# Designing a minibinder against holo-[acyl-carrier-protein] synthase

Much of this site on holo-[acyl-carrier-protein] synthase from Bacteroidota consists of β-strands that mix hydrophobic side chains with serines and histidines. A binder must cover the nonpolar surface while finding partners for any polar groups it buries. All structures here are computed, as is every verdict on whether a mutation helps, harms or leaves binding alone.

Target sequence: MIIGIGCDIVDHKISESLEWDSKPHTINRILSDEEMMLYDSHKTLNFIAGRFAAKEAILKCLGTGMQDGISLRQIQILKSEDGNPIVQLMGQAKQISDNMGVDAWHLSISHCASYSIAFAIAEKK

Starting binder, 82 residues: SITAKVYPDPSIEDAQVGETFSILGIEFRVTERLRDRNGRPVLRAELVSENLTIEELVAELKRGMDEALAELKAEQAARAAQ

Backbone model:
Amino acid sequence: MIIGIGCDIVDHKISESLEWDSKPHTINRILSDEEMMLYDSHKTLNFIAGRFAAKEAILKCLGTGMQDGISLRQIQILKSEDGNPIVQLMGQAKQISDNMGVDAWHLSISHCASYSIAFAIAEKK
Amino acid sequence: SITAKVYPDPSIEDAQVGETFSILGIEFRVTERLRDRNGRPVLRAELVSENLTIEELVAELKRGMDEALAELKAEQAARAAQ
């Protein structure tokens, strides 16, 4: 059963004007500590913009957002040994997801030079 | 059939029960208009194309993403040429 579906697009021009990839405070608001380790090995605007789009898509699946005080750091996008994305929720984001009965996530992120786009599906098996 | 909750952008927020809308080229039909716990509009919808598995839906959405990016690139190039 699909509990939610979300999609989000990030224009890189906006990300560049806000200097997402060069300001530590901005990066720390978006990425968890574990994601910072992944970012350190592949420091690109695509990494940050893609994860922002993915996290917004995930929040849409859950019916919540940063306006509710949910930190984007509570949504971790890590990688399996096979390179597939893994969604790990923490804190209030995890609590909301668990209360909705979400037990599987499907996530995809894609880019071009000017945009990053993501969709997320929250599933209850 | 596959059903889902969708948080609409303004372009589909007013879709009525029985109307269709698209996410990344995939059609859904509105079955219910709701508000979440914070009063935000939500659409409950069913997939119009019956018999898709969730894996097939994921594949179709990935294809739709690539198409959406191609359209955004074309629009950007057209604006830059004006």

The binder meets the target with its helix, its first strand and several loops. Each round mutates the best design so far and is compared with it. Residues belong to the binder unless labelled as the target's.

## The hydrophobic face of the sheet

Round 1 combines L24E and L57S. Loop residue L24 rests on target C7 and F119, and helix residue L57 on target I121. Predicted binding is much weaker, and the variant has no reliable placement. Putting a charge and a small hydroxyl against nonpolar surface probably explains this, though the two effects cannot be separated.

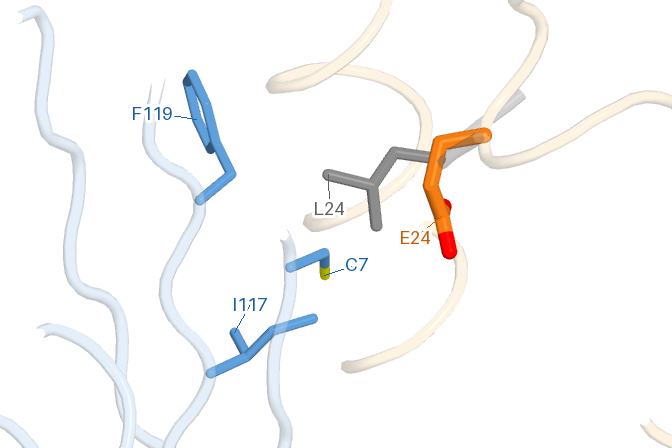
L24E beside target C7, I117 and F119, with the old side chain gray, the new one orange and target residues blue. These views use one predicted model apiece and draw its polar contacts as dashes; a bond that most other predictions lack is treated as absent in the text.

Round 2 introduces I2K and A4D near the binder's N-terminus, where both original residues contact target I2. Computed binding drops sharply, leaving the binding mode uncertain. Charged groups are presumably poor partners for an isoleucine.

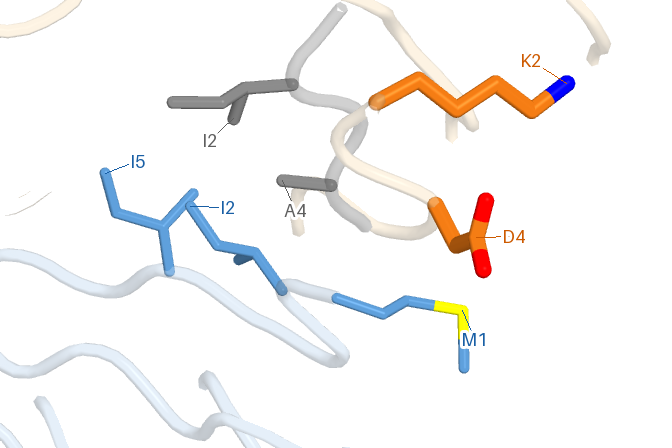
I2K and A4D near target M1, I2 and I5, with the variant superimposed on the earlier design's pose.

Round 3 tests Y7F, I54L, L61M and K62R. Y7 touches target G63, while along the helix I54 meets target H106 and E123, L61 target F119 and I121, and K62 target S108 and F119. Predicted binding is essentially unchanged, and the starting design stays. F7 adds target K60, L54 adds target I2 and I121, and M61 keeps the same partners. R62 leaves target S108, and R40 loses a hydrogen bond to target G63. These conservative swaps may simply offset one another.

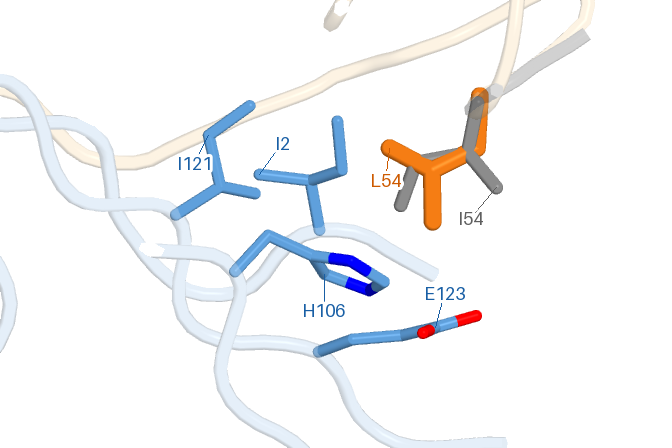
I54L with target I2, H106, I121 and E123.

Round 4 brings F28E, R37N, L61Q and L72G. F28 grazes target I5, R37 has no stable contact, L61 covers target F119 and I121, and L72 meets target I9 and Y115. The set is predicted to impair binding severely, and no dependable complex emerges. Losing hydrophobic side chains is the likely cause, and glycine may also loosen the helix.

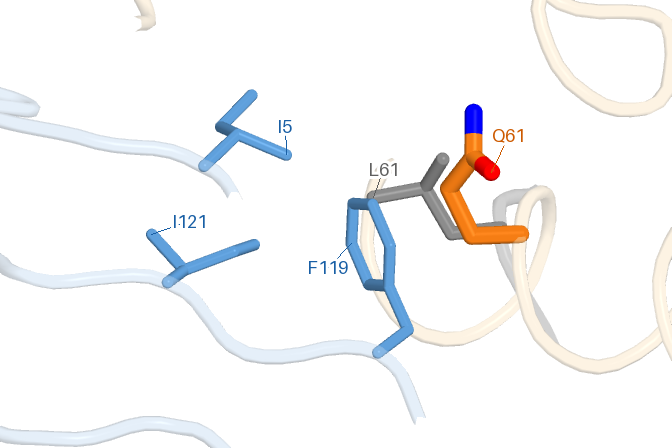
L61Q with target I5, F119 and I121.

## The loop at target G63 and the adjoining strands

Round 5 pairs R40E with L57F. R40, on the binder's fourth strand, hydrogen-bonds to the backbone of target G63, touches target Q67 and forms a salt bridge with target D68. L57 sits on target I121. The variant comes out behind in the prediction. F57 reaches target I2 and I5 as well, but E40 makes no lasting contact. Reversing the charge near target D68 may cost more than the added packing returns.

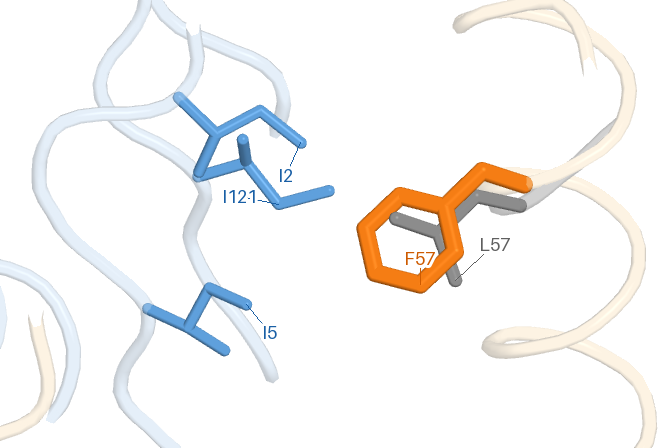
L57F among target I2, I5 and I121.

Round 6 applies R40Q, I54L, L57Y and K62L. These replace the arginine paired with target D68 and the helix residues lying over target H106, E123, I121, S108 and F119. The combination is expected to reduce affinity greatly, and the binder's position becomes uncertain. I54L was tolerated in round 3, so suspicion falls on the other mutations, including the loss of R40's charge.

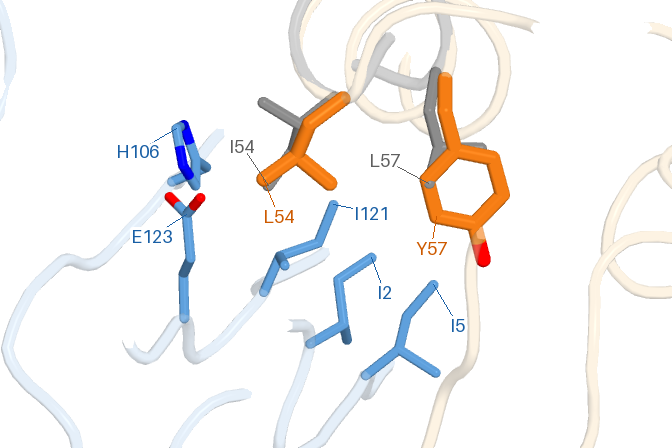
I54L and L57Y near target I2, I5, H106, I121 and E123, with the variant overlaid on the earlier design's pose.

Round 7 makes A4G and N38A. A4 lies against target I2, and loop residue N38 brushes target D68. Computed binding goes down. G4 only skims target I2 and I3, A38 has no stable partner, and I23 leaves target I5, although Y7 gains a hydrogen bond to the backbone of target G63. Glycine may weaken the strand by removing a methyl group and adding flexibility.

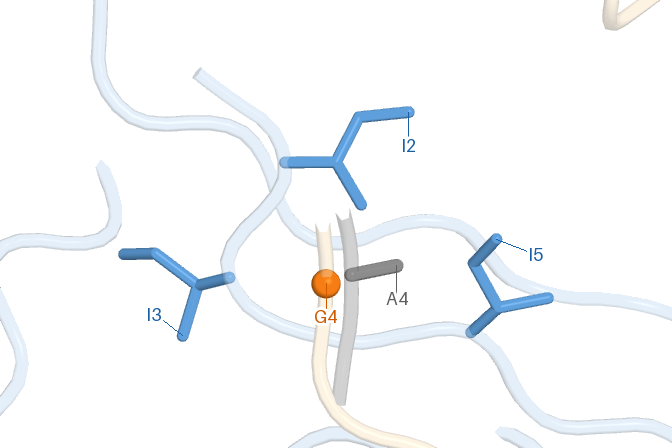
A4G beside target I2, I3 and I5.

Round 8 combines K5R, V6S, L61F and L72I. K5 shares a backbone hydrogen bond with target I5, which V6 lightly touches. L61 covers target F119 and I121, and L72 target I9 and Y115. Predicted binding is weaker. R5 and S6 now lie by target K60, the backbone bond is gone, and A4, Y7 and I23 lose packing contacts. F61 adds target I5, while I72 loses target I9. Displacement of the first strand is a plausible cause.

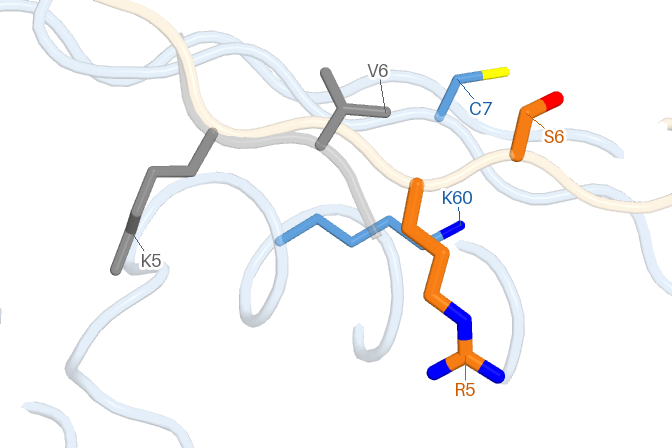
K5R and V6S near target C7 and K60, with the old binder superimposed on the new pose.

Round 9 tests N38H and L57S, at positions that graze target D68 and contact target I121, respectively. The variant falls far behind in the prediction and has no well-defined placement. L57S also appeared in round 1, suggesting that serine is too small or polar here, though it is never tested alone.

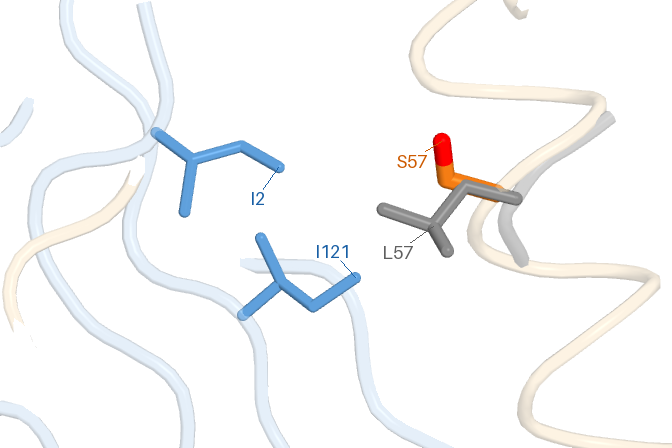
L57S with target I2 and I121.

## The first strand and its surroundings

Round 10 pairs K5R with V58I. K5 bonds through its backbone to target I5, and helix residue V58 touches target H106 and F119. Predicted binding is stronger, and this becomes the best design so far. The backbones of R5 and T3 both hydrogen-bond to target I2, Y7 gains target L62, and I58 retains only target H106. The new strand pairing may explain the gain, but K5R did not produce it in round 8, so context evidently matters.

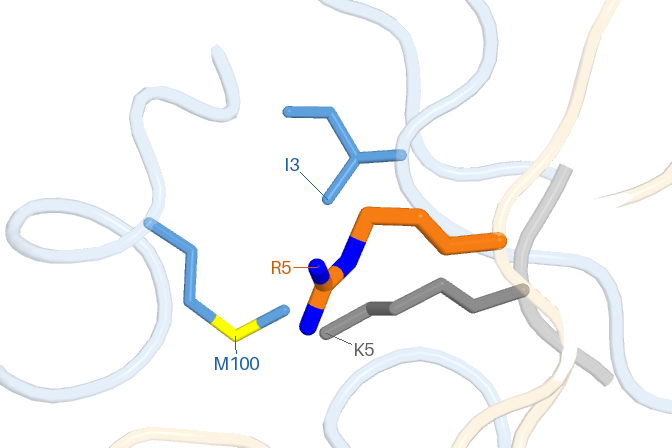
K5R with target I3 and M100.

Round 11 introduces R5F and I54H. R5 pairs with the backbone of target I2, and I54 now contacts target I2 and E123. Computed binding goes down steeply. F5 rests on target I3 and H54 hydrogen-bonds to target E123, but positions 3 and 5 both lose their backbone bonds. The new contacts apparently cannot replace the strand pairing.

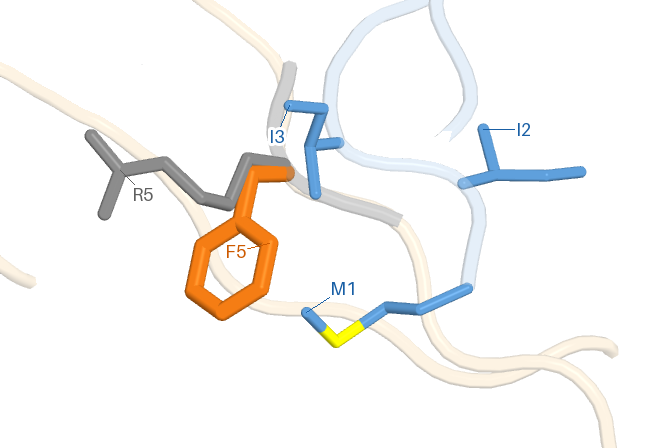
R5F beside target M1, I2 and I3.

Round 12 makes L24Y and R40M. L24 lies on target C7 and F119, while R40 engages target G63 and D68. The pair is expected to reduce affinity. Y24 keeps its partners, adds target I117 and hydrogen-bonds to the backbone of target A118. However, M40 has no lasting contact and M65 leaves target S110. As in round 5, the lost salt bridge may outweigh gains elsewhere.

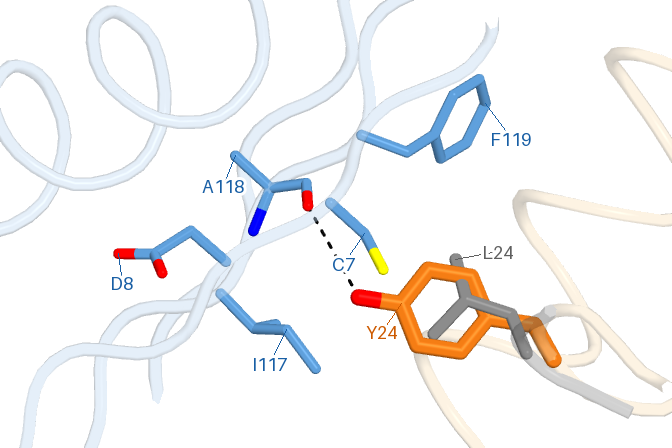
L24Y with target C7, D8, I117, A118 and F119.

## Polar groups along the helix and loops

Round 13 applies T3V, E50P, M65K and K73E. T3 pairs with the backbone of target I2, and helix residue M65 spans target S108, S110, I117, A118 and F119. Neither E50 nor, by now, K73 has a stable contact. The set is predicted to improve binding and is carried forward. V3 keeps the backbone bond, and P50 stays clear of the target. K65 hydrogen-bonds to target S108 and S110 while still covering target I117 and F119. E73 touches target C112 and hydrogen-bonds to target S114. Lysine plausibly suits this mixed surface through its nonpolar stem and polar tip, although no single mutation can be credited.

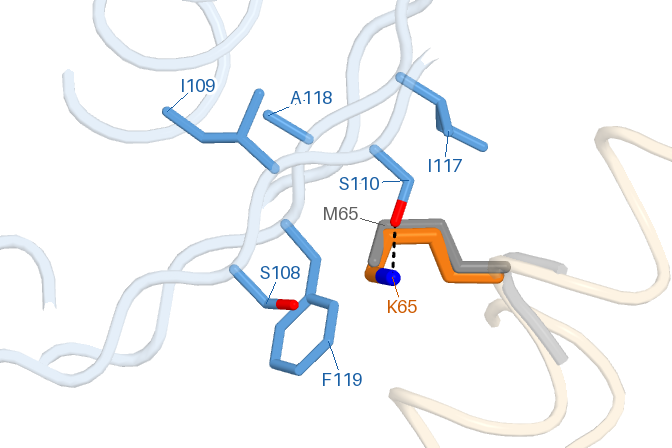
M65K over target S108, I109, S110, I117, A118 and F119.

Round 14 tests D9K and Q76E. Loop residue D9 has no regular partner, and Q76, late in the helix, brushes target K13, S114 and Y115. Predicted binding weakens. K9 remains unengaged and E76 forms a salt bridge with target K13, but E73 loses its bonds to target S114 and R5 its backbone bond. The salt bridge may come at the expense of the existing fit.

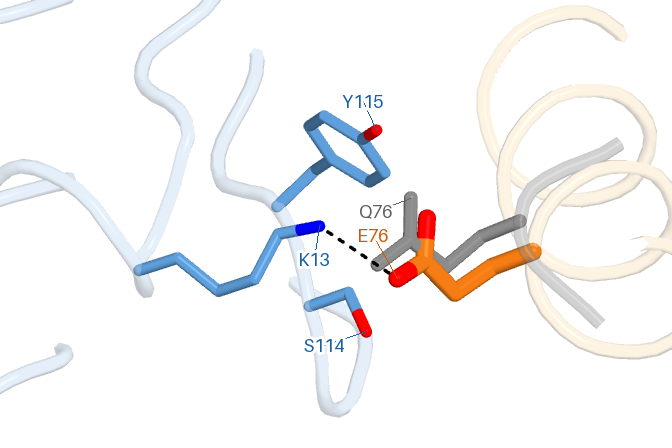
Q76E near target K13, S114 and Y115.

Round 15 combines N38R and N51D, at loop positions that currently lack stable target contacts. The variant comes out ahead in the prediction and becomes the best design so far. R38 hydrogen-bonds to the backbone of target L62, and Y7 gains target M100, while D51 stays unengaged. Arginine's reach probably helps, though an indirect effect of D51 remains possible.

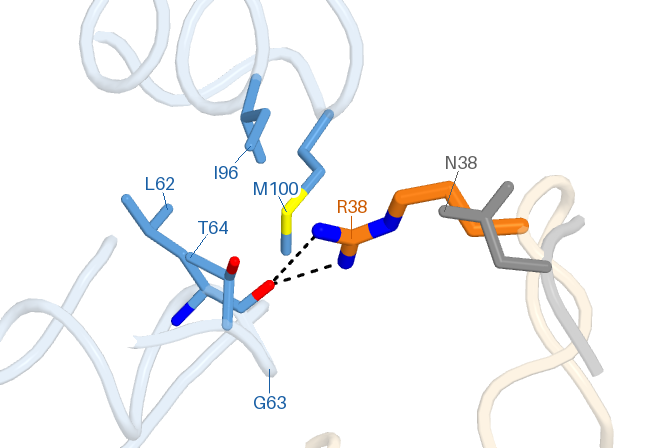
N38R with target L62, G63, T64, I96 and M100.

## Packing between helix and sheet

Round 16 introduces L24N, L57V, I58V and L69I. L24 covers target C7 and F119, L57 now only grazes target I2, and I58 touches target H106. L69 spans target S110, H111, C112, Y115 and I117. Predicted binding is far weaker, with no trustworthy placement. A polar residue at 24 may again be costly, and the added β-branching could disturb the helix.

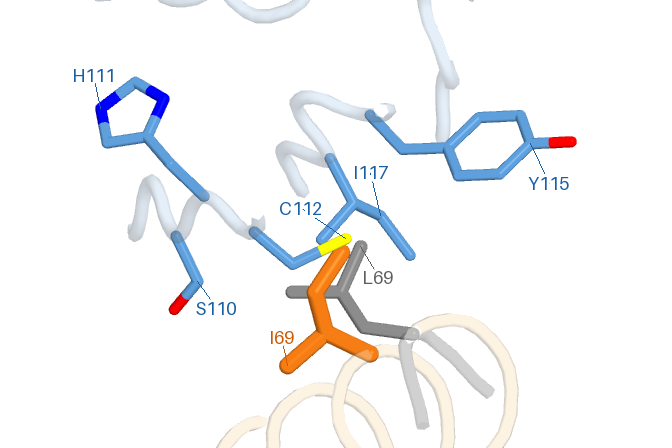
L69I with target S110, H111, C112, Y115 and I117.

Round 17 pairs A4R with L61Y. A4 contacts target I2, and L61 sits on target I5, F119 and I121. The mutations are expected to reduce affinity substantially. Y61 keeps those partners, but R4 has none. The binder's I2 leaves target I2, and V3 and R5 lose their backbone bonds, despite a new salt bridge from R38 to target D68. Arginine probably fits poorly in alanine's place, although tyrosine may contribute.

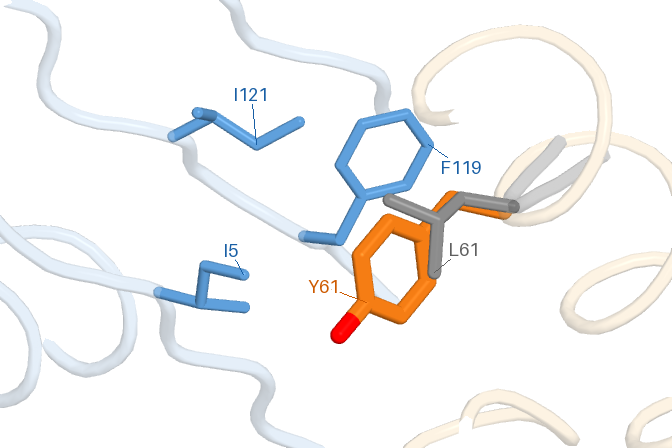
L61Y against target I5, F119 and I121.

## The complete interface

The best design overall comes from round 15. It carries T3V, K5R, N38R, E50P, N51D, V58I, M65K and K73E. Its modelled interface is confident, and its predicted binding is much stronger than that of the starting design.

Final binder: SIVARVYPDPSIEDAQVGETFSILGIEFRVTERLRDRRGRPVLRAELVSPDLTIEELIAELKRGKDEALAELEAEQAARAAQ

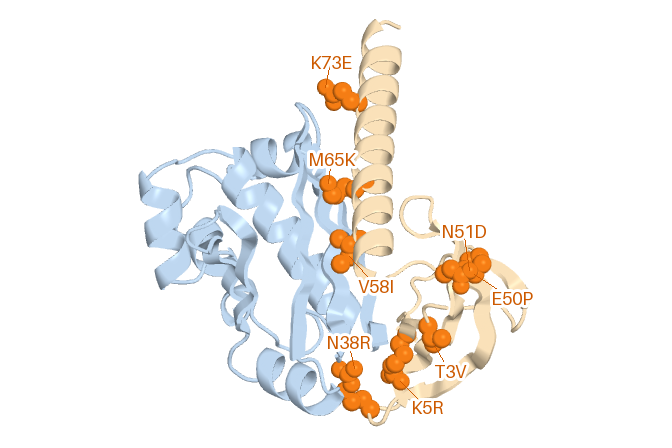
The final complex, with the target pale blue, the binder pale orange and side chains that differ from the start shown as orange spheres.

The predictions favor a first strand that pairs with target I2 through the backbones of V3 and R5, supported by nonpolar I2 and small A4. They favor aliphatic side chains at 24, 54, 57, 58, 61, 69 and 72, on or beside the surface that includes target C7, I9, I117, F119 and I121. Polar partners complete the preferred interface: K65 for target S108 and S110, E73 for target S114, R38 for the backbone of target L62, and R40 for target G63 and D68.

Because mutations were always tested in groups, these preferences are inferences. The predictions argue against charged or small polar residues at the hydrophobic contacts, against replacing A4 or R40, and against gaining a side-chain contact at the cost of the strand pairing.